# Fitting a helical minibinder to dihydroorotase

A surface that mixes exposed hydrocarbon with charged groups poses a chemical problem: a partner must displace water from the nonpolar parts while leaving the charges solvated or paired. The site studied here, on dihydroorotase from Hyphomicrobiales, was such a surface, with alanine, leucine, proline and phenylalanine lying among lysine, arginine and glutamate.

Target sequence: MIIDKARFPLVFLRENASSQTENPEAELEAILADGLPFVLISDHPPHEEDDEPLEAKKVRALFFKRNRALFPRNCAGAVVIEGAKATPIPLRLAAQAFGKAFGAPFHFVPDEDAAVELGNRLLMNVRARRLVENLSK

Starting binder, 77 residues: GEESEEEEEERRRYIFEFAQLMEYYIDRKQRGIRLSPRKMRRIVANKPPRLREMVEVWIEMFVDDETIAADEAEAAQ

All structures and binding outcomes described here were computed, and none was measured. Each mutant was made from, and compared with, the best binder so far, called the reference. Every change was in the binder.

## 1. Tryptophan 58 to leucine

Introduced into the starting binder, tryptophan 58 to leucine was a predicted setback for binding. In helix 3, Trp58 had rested against target Ala101, whereas leucine found no lasting contact, probably because it lacked the ring's reach. Helix 1 contacts also shifted, with binder Phe16 and Ala19 leaving target Leu93.

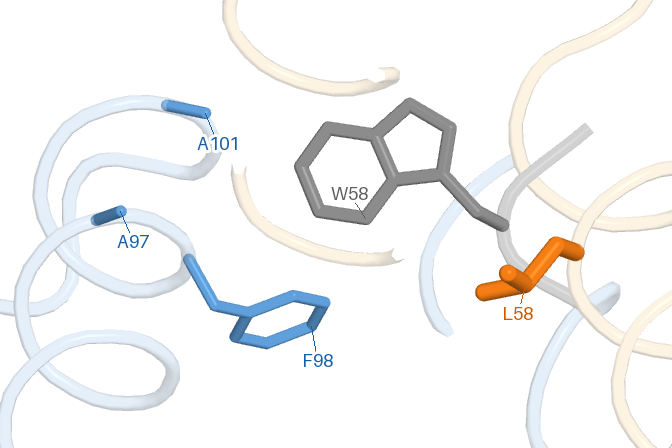
Tryptophan 58 to leucine, with the old side chain gray, the new one orange, and target Ala97, Phe98 and Ala101 blue. Throughout, dashed lines are the polar contacts of just the one model drawn; a bond that most other predictions lack is treated as absent in the text.

## 2. Methionine 22 to leucine, isoleucine 26 to glycine, methionine 61 to leucine

Together, these changes were expected to weaken the complex greatly. In helix 1, Met22 had covered target Ala97 and Phe98, and Ile26 target Ala97, Lys100 and Ala101. In helix 3, Met61 had met target Ala61, Phe64 and Phe98. The mutant could not be placed reliably on the target. Disturbed nonpolar packing was a plausible cause, but no single change could be blamed.

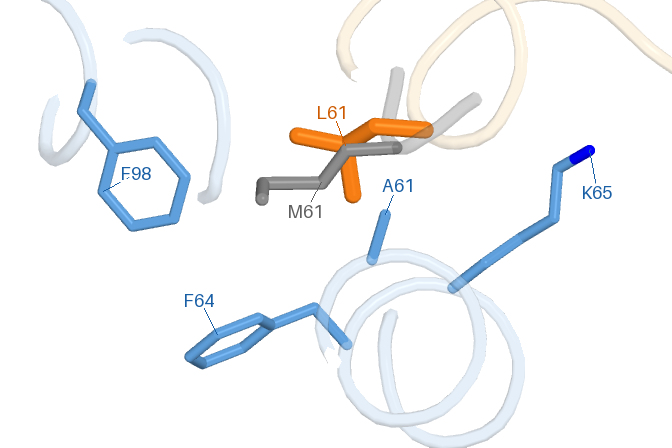
Methionine 61 to leucine, beside target Ala61, Phe64, Lys65 and Phe98.

## 3. Glutamate 53 to tryptophan

The modelled affinity of this mutant was far lower than that of the reference. Glu53, in helix 3, had lain against target Leu54 and formed a salt bridge with target Lys57. With tryptophan, no dependable bound structure emerged. A bulky neutral ring cannot replace that charge pairing, which may explain the loss.

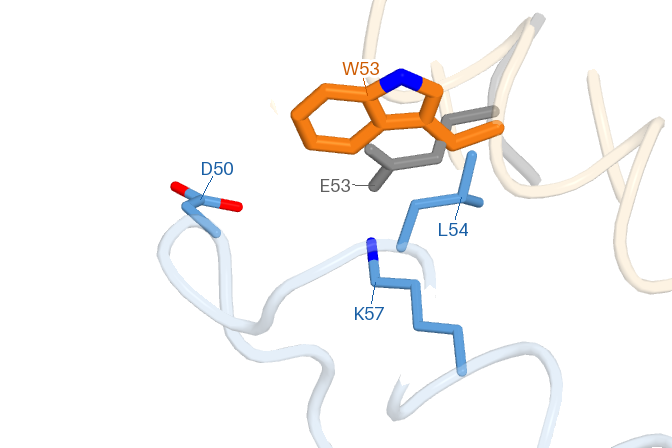
Glutamate 53 to tryptophan, with target Asp50, Leu54 and Lys57.

## 4. Isoleucine 15 to valine, phenylalanine 16 to tyrosine, phenylalanine 62 to glutamate

When these changes entered the reference, predicted binding was weakened. In helix 1, Val15 still touched target Pro90 and Leu91, and Tyr16 target Pro90 and Leu93. In helix 3, position 62 traded packing against target Phe98, Ala101 and Phe102 for a salt bridge with target Arg68. Uncovering that nonpolar patch seemed the likeliest cost, although the change was not tested alone.

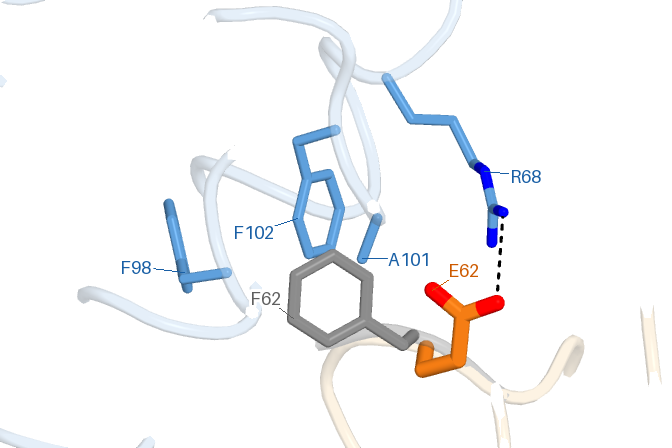
Phenylalanine 62 to glutamate, with target Arg68, Phe98, Ala101 and Phe102.

## 5. Glutamate 56 to aspartate

In this binder, glutamate 56 to aspartate was a computed setback for binding. Glu56, in helix 3, had only grazed target Lys58, and the shorter aspartate made no persistent contact. So faint a contact hardly explained the result, and aspartate's poorer fit to helices may have contributed.

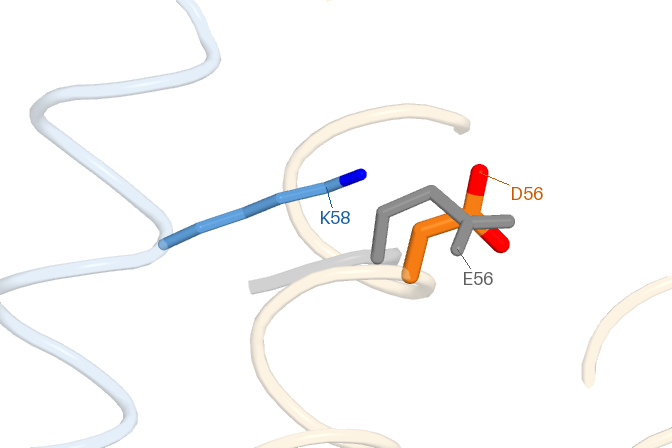
Glutamate 56 to aspartate, with target Lys58.

## 6. Methionine 61 to leucine

On its own, methionine 61 to leucine was expected to weaken the complex. Leucine kept target Ala61 and Phe98 and gained Phe102, but lost Phe64. Helix 1 contacts rearranged too: binder Phe18 reached target Leu91, while binder Phe16 and Ala19 left target Leu93. Flexible, unbranched methionine probably fitted among the aromatic rings more easily.

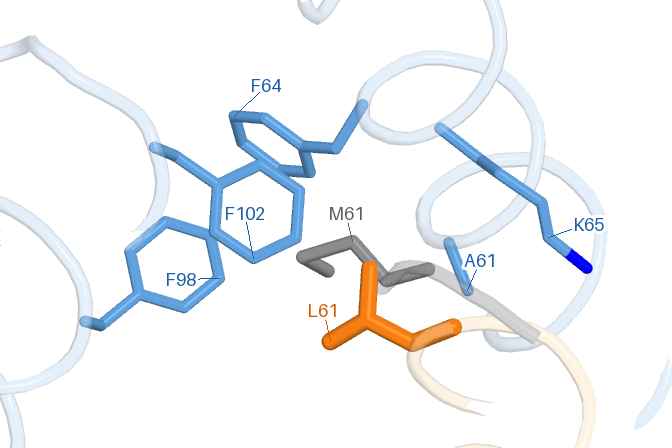
Methionine 61 to leucine, among target Ala61, Phe64, Lys65, Phe98 and Phe102.

## 7. Arginine 12 to methionine

The predicted affinity of this mutant was higher than that of the reference. In helix 1, Arg12 had leaned on target Pro88 and Pro90. Methionine preserved those contacts and added target Leu91, suggesting that an uncharged chain covered this nonpolar patch more fully. The mutant became the reference.

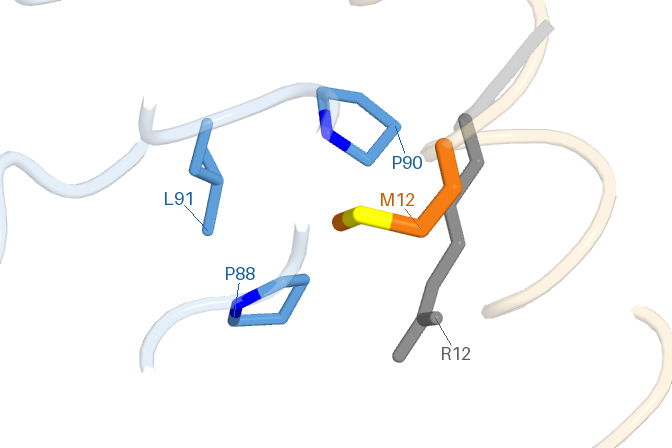
Arginine 12 to methionine, beside target Pro88, Pro90 and Leu91.

## 8. Phenylalanine 62 to tryptophan

When phenylalanine 62 was changed to tryptophan, modelled binding improved. Trp62 retained a backbone hydrogen bond with target Arg68 and packing against target Ala101 and Phe102, but gave up Phe98. Meanwhile binder Met22 gained target Ala94, and binder Met61 gained target Phe102, so the benefit may have come through better seating of neighbours. Trp62 was carried forward with Met12.

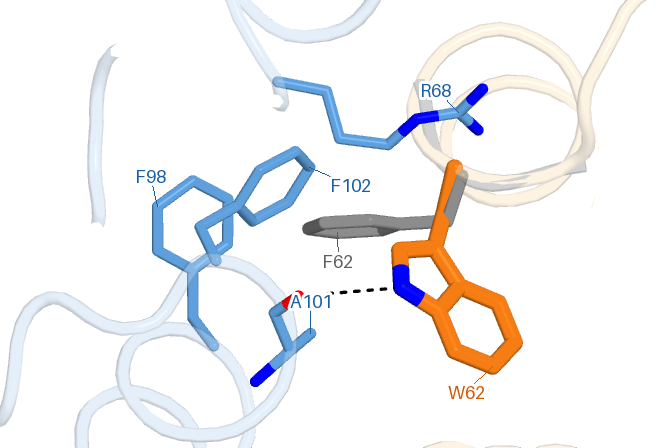
Phenylalanine 62 to tryptophan, with target Arg68, Phe98, Ala101 and Phe102.

## 9. Tryptophan 62 to tyrosine

Introduced into the new reference, tryptophan 62 to tyrosine was neutral for predicted binding. Tyrosine kept the backbone bond with target Arg68 and the contact with Ala101, but lost Phe102. Direct contact with that ring was apparently dispensable for an aromatic residue here. The reference kept Trp62.

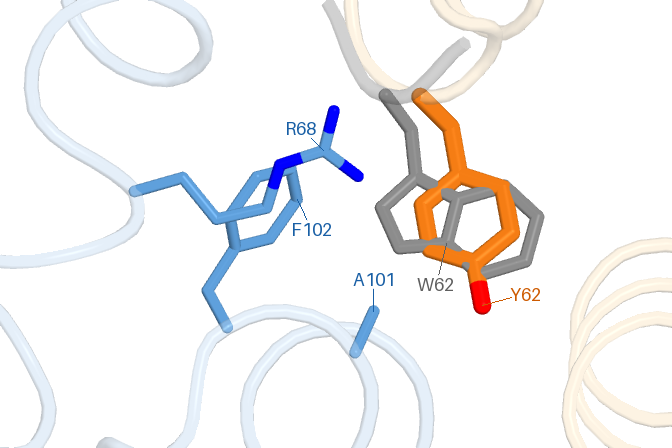
Tryptophan 62 to tyrosine, with target Arg68, Ala101 and Phe102.

## 10. Methionine 12 to arginine

Changing methionine 12 back to arginine was expected to weaken the complex. Arg12 stayed on target Pro88 and Pro90 but lost Leu91, while it and binder Arg11 formed salt bridges with target Glu48. Exposed ion pairs compete with water, and in this background they apparently did not repay the lost packing. Met12 stayed.

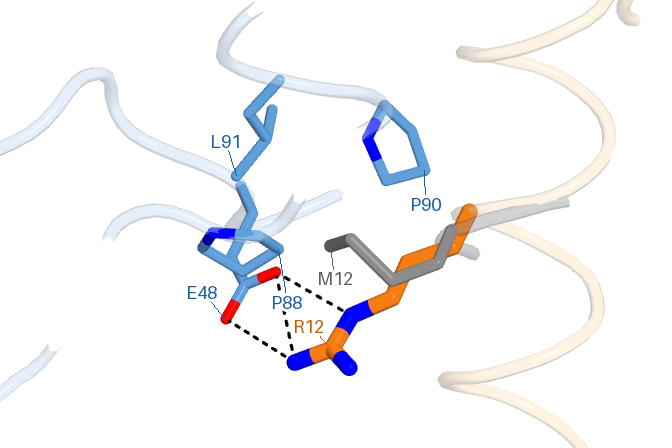
Methionine 12 to arginine, with target Glu48, Pro88, Pro90 and Leu91.

## 11. Arginine 11 to lysine, alanine 19 to isoleucine, glutamate 60 to asparagine

This mutant's computed affinity fell far below that of the reference. In helix 1, Arg11 had just brushed target Glu48, and Ala19 had sat against target Leu93 and Ala94. In helix 3, Glu60 had touched target Ala61 and Leu62, with a backbone hydrogen bond to Lys65. The mutant gave no trustworthy binding arrangement. Crowding by the larger Ile19 was plausible, but its effect could not be separated from the others.

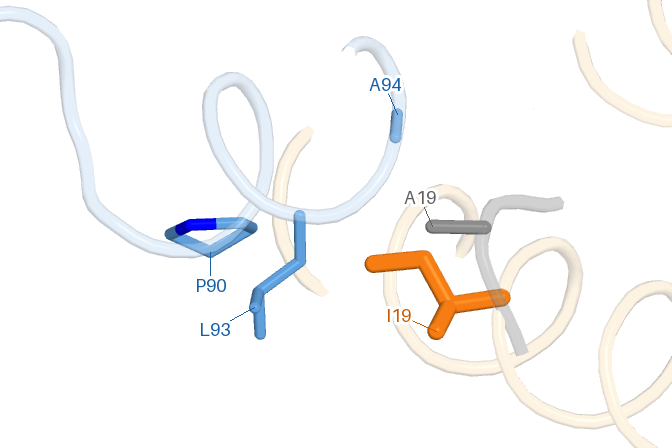
Alanine 19 to isoleucine, with target Pro90, Leu93 and Ala94.

## 12. Isoleucine 26 to valine

When isoleucine 26 was shortened to valine, predicted binding was essentially unchanged. Valine lost target Ala97 but still met Lys100 and Ala101, so a smaller branched hydrocarbon seemed sufficient at this helix 1 position. Ile26 was retained.

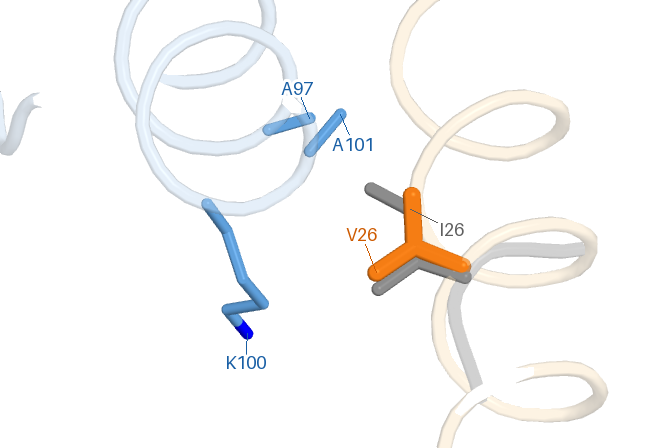
Isoleucine 26 to valine, beside target Ala97, Lys100 and Ala101.

## 13. Glutamate 8 to arginine

In this binder, glutamate 8 to arginine was a neutral change for modelled binding. Neither side chain at this helix 1 position engaged the target consistently, which probably explained why reversing the charge mattered so little. The change was not kept.

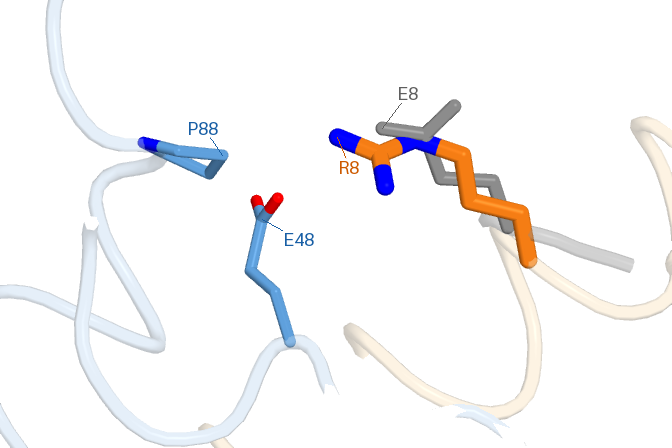
Glutamate 8 to arginine, with target Glu48 and Pro88.

## 14. Arginine 50 to asparagine, methionine 61 to isoleucine, valine 63 to tryptophan

These changes were together expected to weaken the complex. Position 50, in helix 3, had no stable target contact before or after, and loop position 63 kept its backbone hydrogen bond with target Lys65. Ile61 held target Ala61 and gained a backbone bond with Arg68, but lost Phe64, Phe98 and Phe102. That lost packing was the probable cause, consistent with mutant 6, though not isolated here.

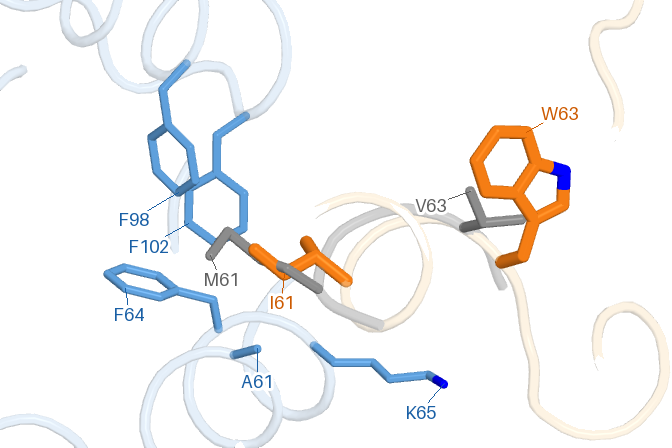
Methionine 61 to isoleucine and valine 63 to tryptophan, with target Ala61, Phe64, Lys65, Phe98 and Phe102.

## 15. Isoleucine 68 to alanine

This mutant's predicted affinity was about the same as that of the reference. Ile68, in helix 4, had made only glancing contact with target Lys65, and alanine made none that lasted. There was apparently little to lose, and the reference stood.

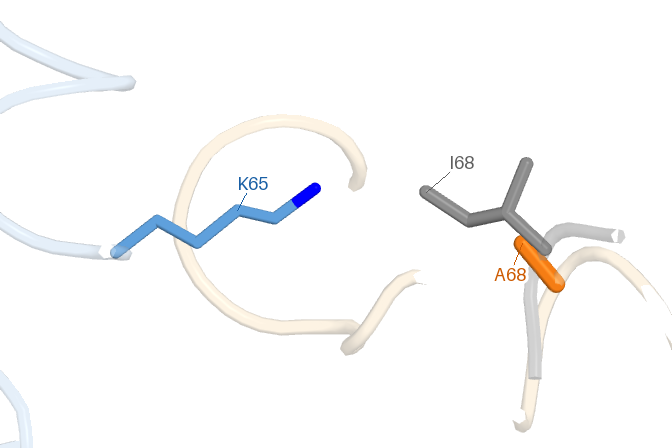
Isoleucine 68 to alanine, with target Lys65.

## 16. Glutamate 60 to tyrosine

When glutamate 60 became tyrosine, computed binding remained much as it was. Tyrosine preserved the packing against target Ala61 and Leu62 and the backbone bond with Lys65, and also reached target Lys58. A backbone bond needs no particular side chain, which may explain the tolerance. Glu60 stayed.

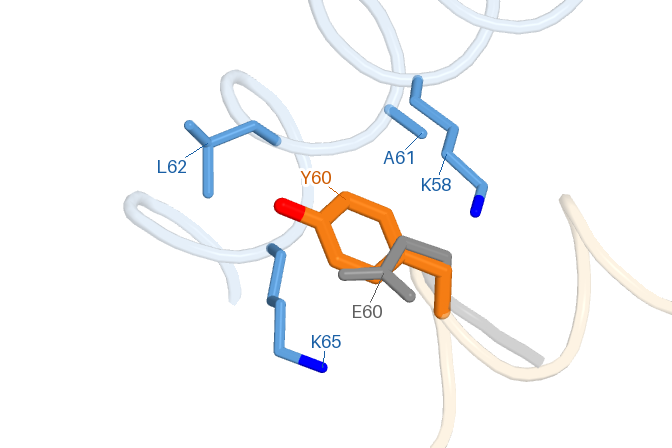
Glutamate 60 to tyrosine, with target Lys58, Ala61, Leu62 and Lys65.

## 17. Glutamate 8 to arginine, methionine 12 to arginine, tyrosine 14 to glutamine

Introduced together, these helix 1 changes were a predicted improvement for binding, and all were kept. Positions 8 and 14 had no sustained target contact before or after. Arg12 lost target Leu91 but, like binder Arg11, packed against target Glu48 and formed a salt bridge with it. Binder Glu3 came near the like charge of target Glu49.

Alone, Arg8 had been neutral and Arg12 unfavorable despite the same salt bridges, so the contacts did not explain the gain. Gln14, never tested alone, or the combination may have been responsible.

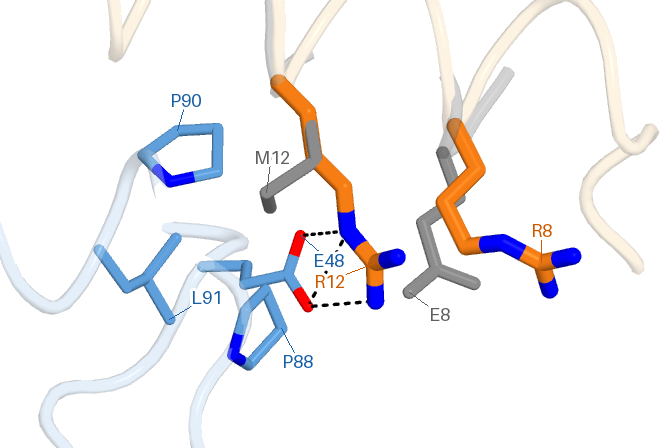
Methionine 12 to arginine and glutamate 8 to arginine, with target Glu48, Pro88, Pro90 and Leu91.

## What the target wanted from a binder

Mutant 17 was the best design overall, with predicted binding far better than that of the start. It differed from the start by Arg8, Gln14 and Trp62.

Final sequence: GEESEEEREERRRQIFEFAQLMEYYIDRKQRGIRLSPRKMRRIVANKPPRLREMVEVWIEMWVDDETIAADEAEAAQ

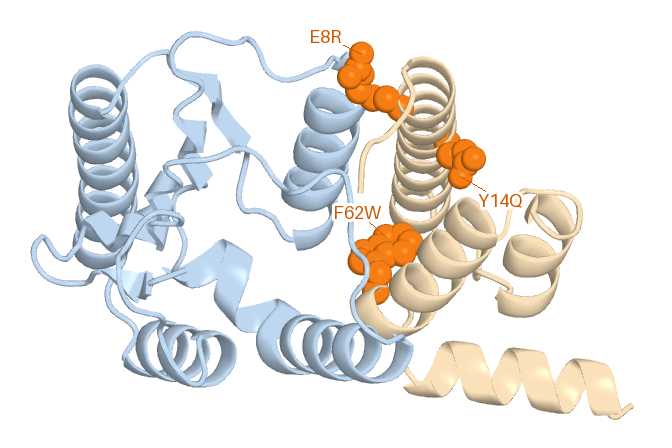
The whole final complex, with the target pale blue, the binder pale orange and side chains that differ from the start as orange spheres.

The predictions favored a nonpolar core supplied by binder helices 1 and 3. Binder Ile15, Phe16, Ala19, Met22 and Ile26 followed the target helix from Pro90 to Ala101, with valine acceptable at 26. In helix 3, the preferences were tryptophan over leucine at 58, flexible methionine at 61, and tryptophan or tyrosine at 62.

Around that core, the favored design paired charges: binder Glu53 with target Lys57, binder Glu23 with target Lys100, binder Asp65 with target Lys65, and binder Arg11 and Arg12 with target Glu48. Binder position 12 depended on context, with methionine preferred as a single change and arginine succeeding only alongside Arg8 and Gln14. Binder positions 60, 62 and 63 added backbone hydrogen bonds.

The predictions argued against leucine at binder positions 58 or 61, tryptophan at 53 and aspartate at 56. Less certainly, because they were tried only in combinations, they also discouraged isoleucine at 19 or 61, glycine at 26 and glutamate at 62.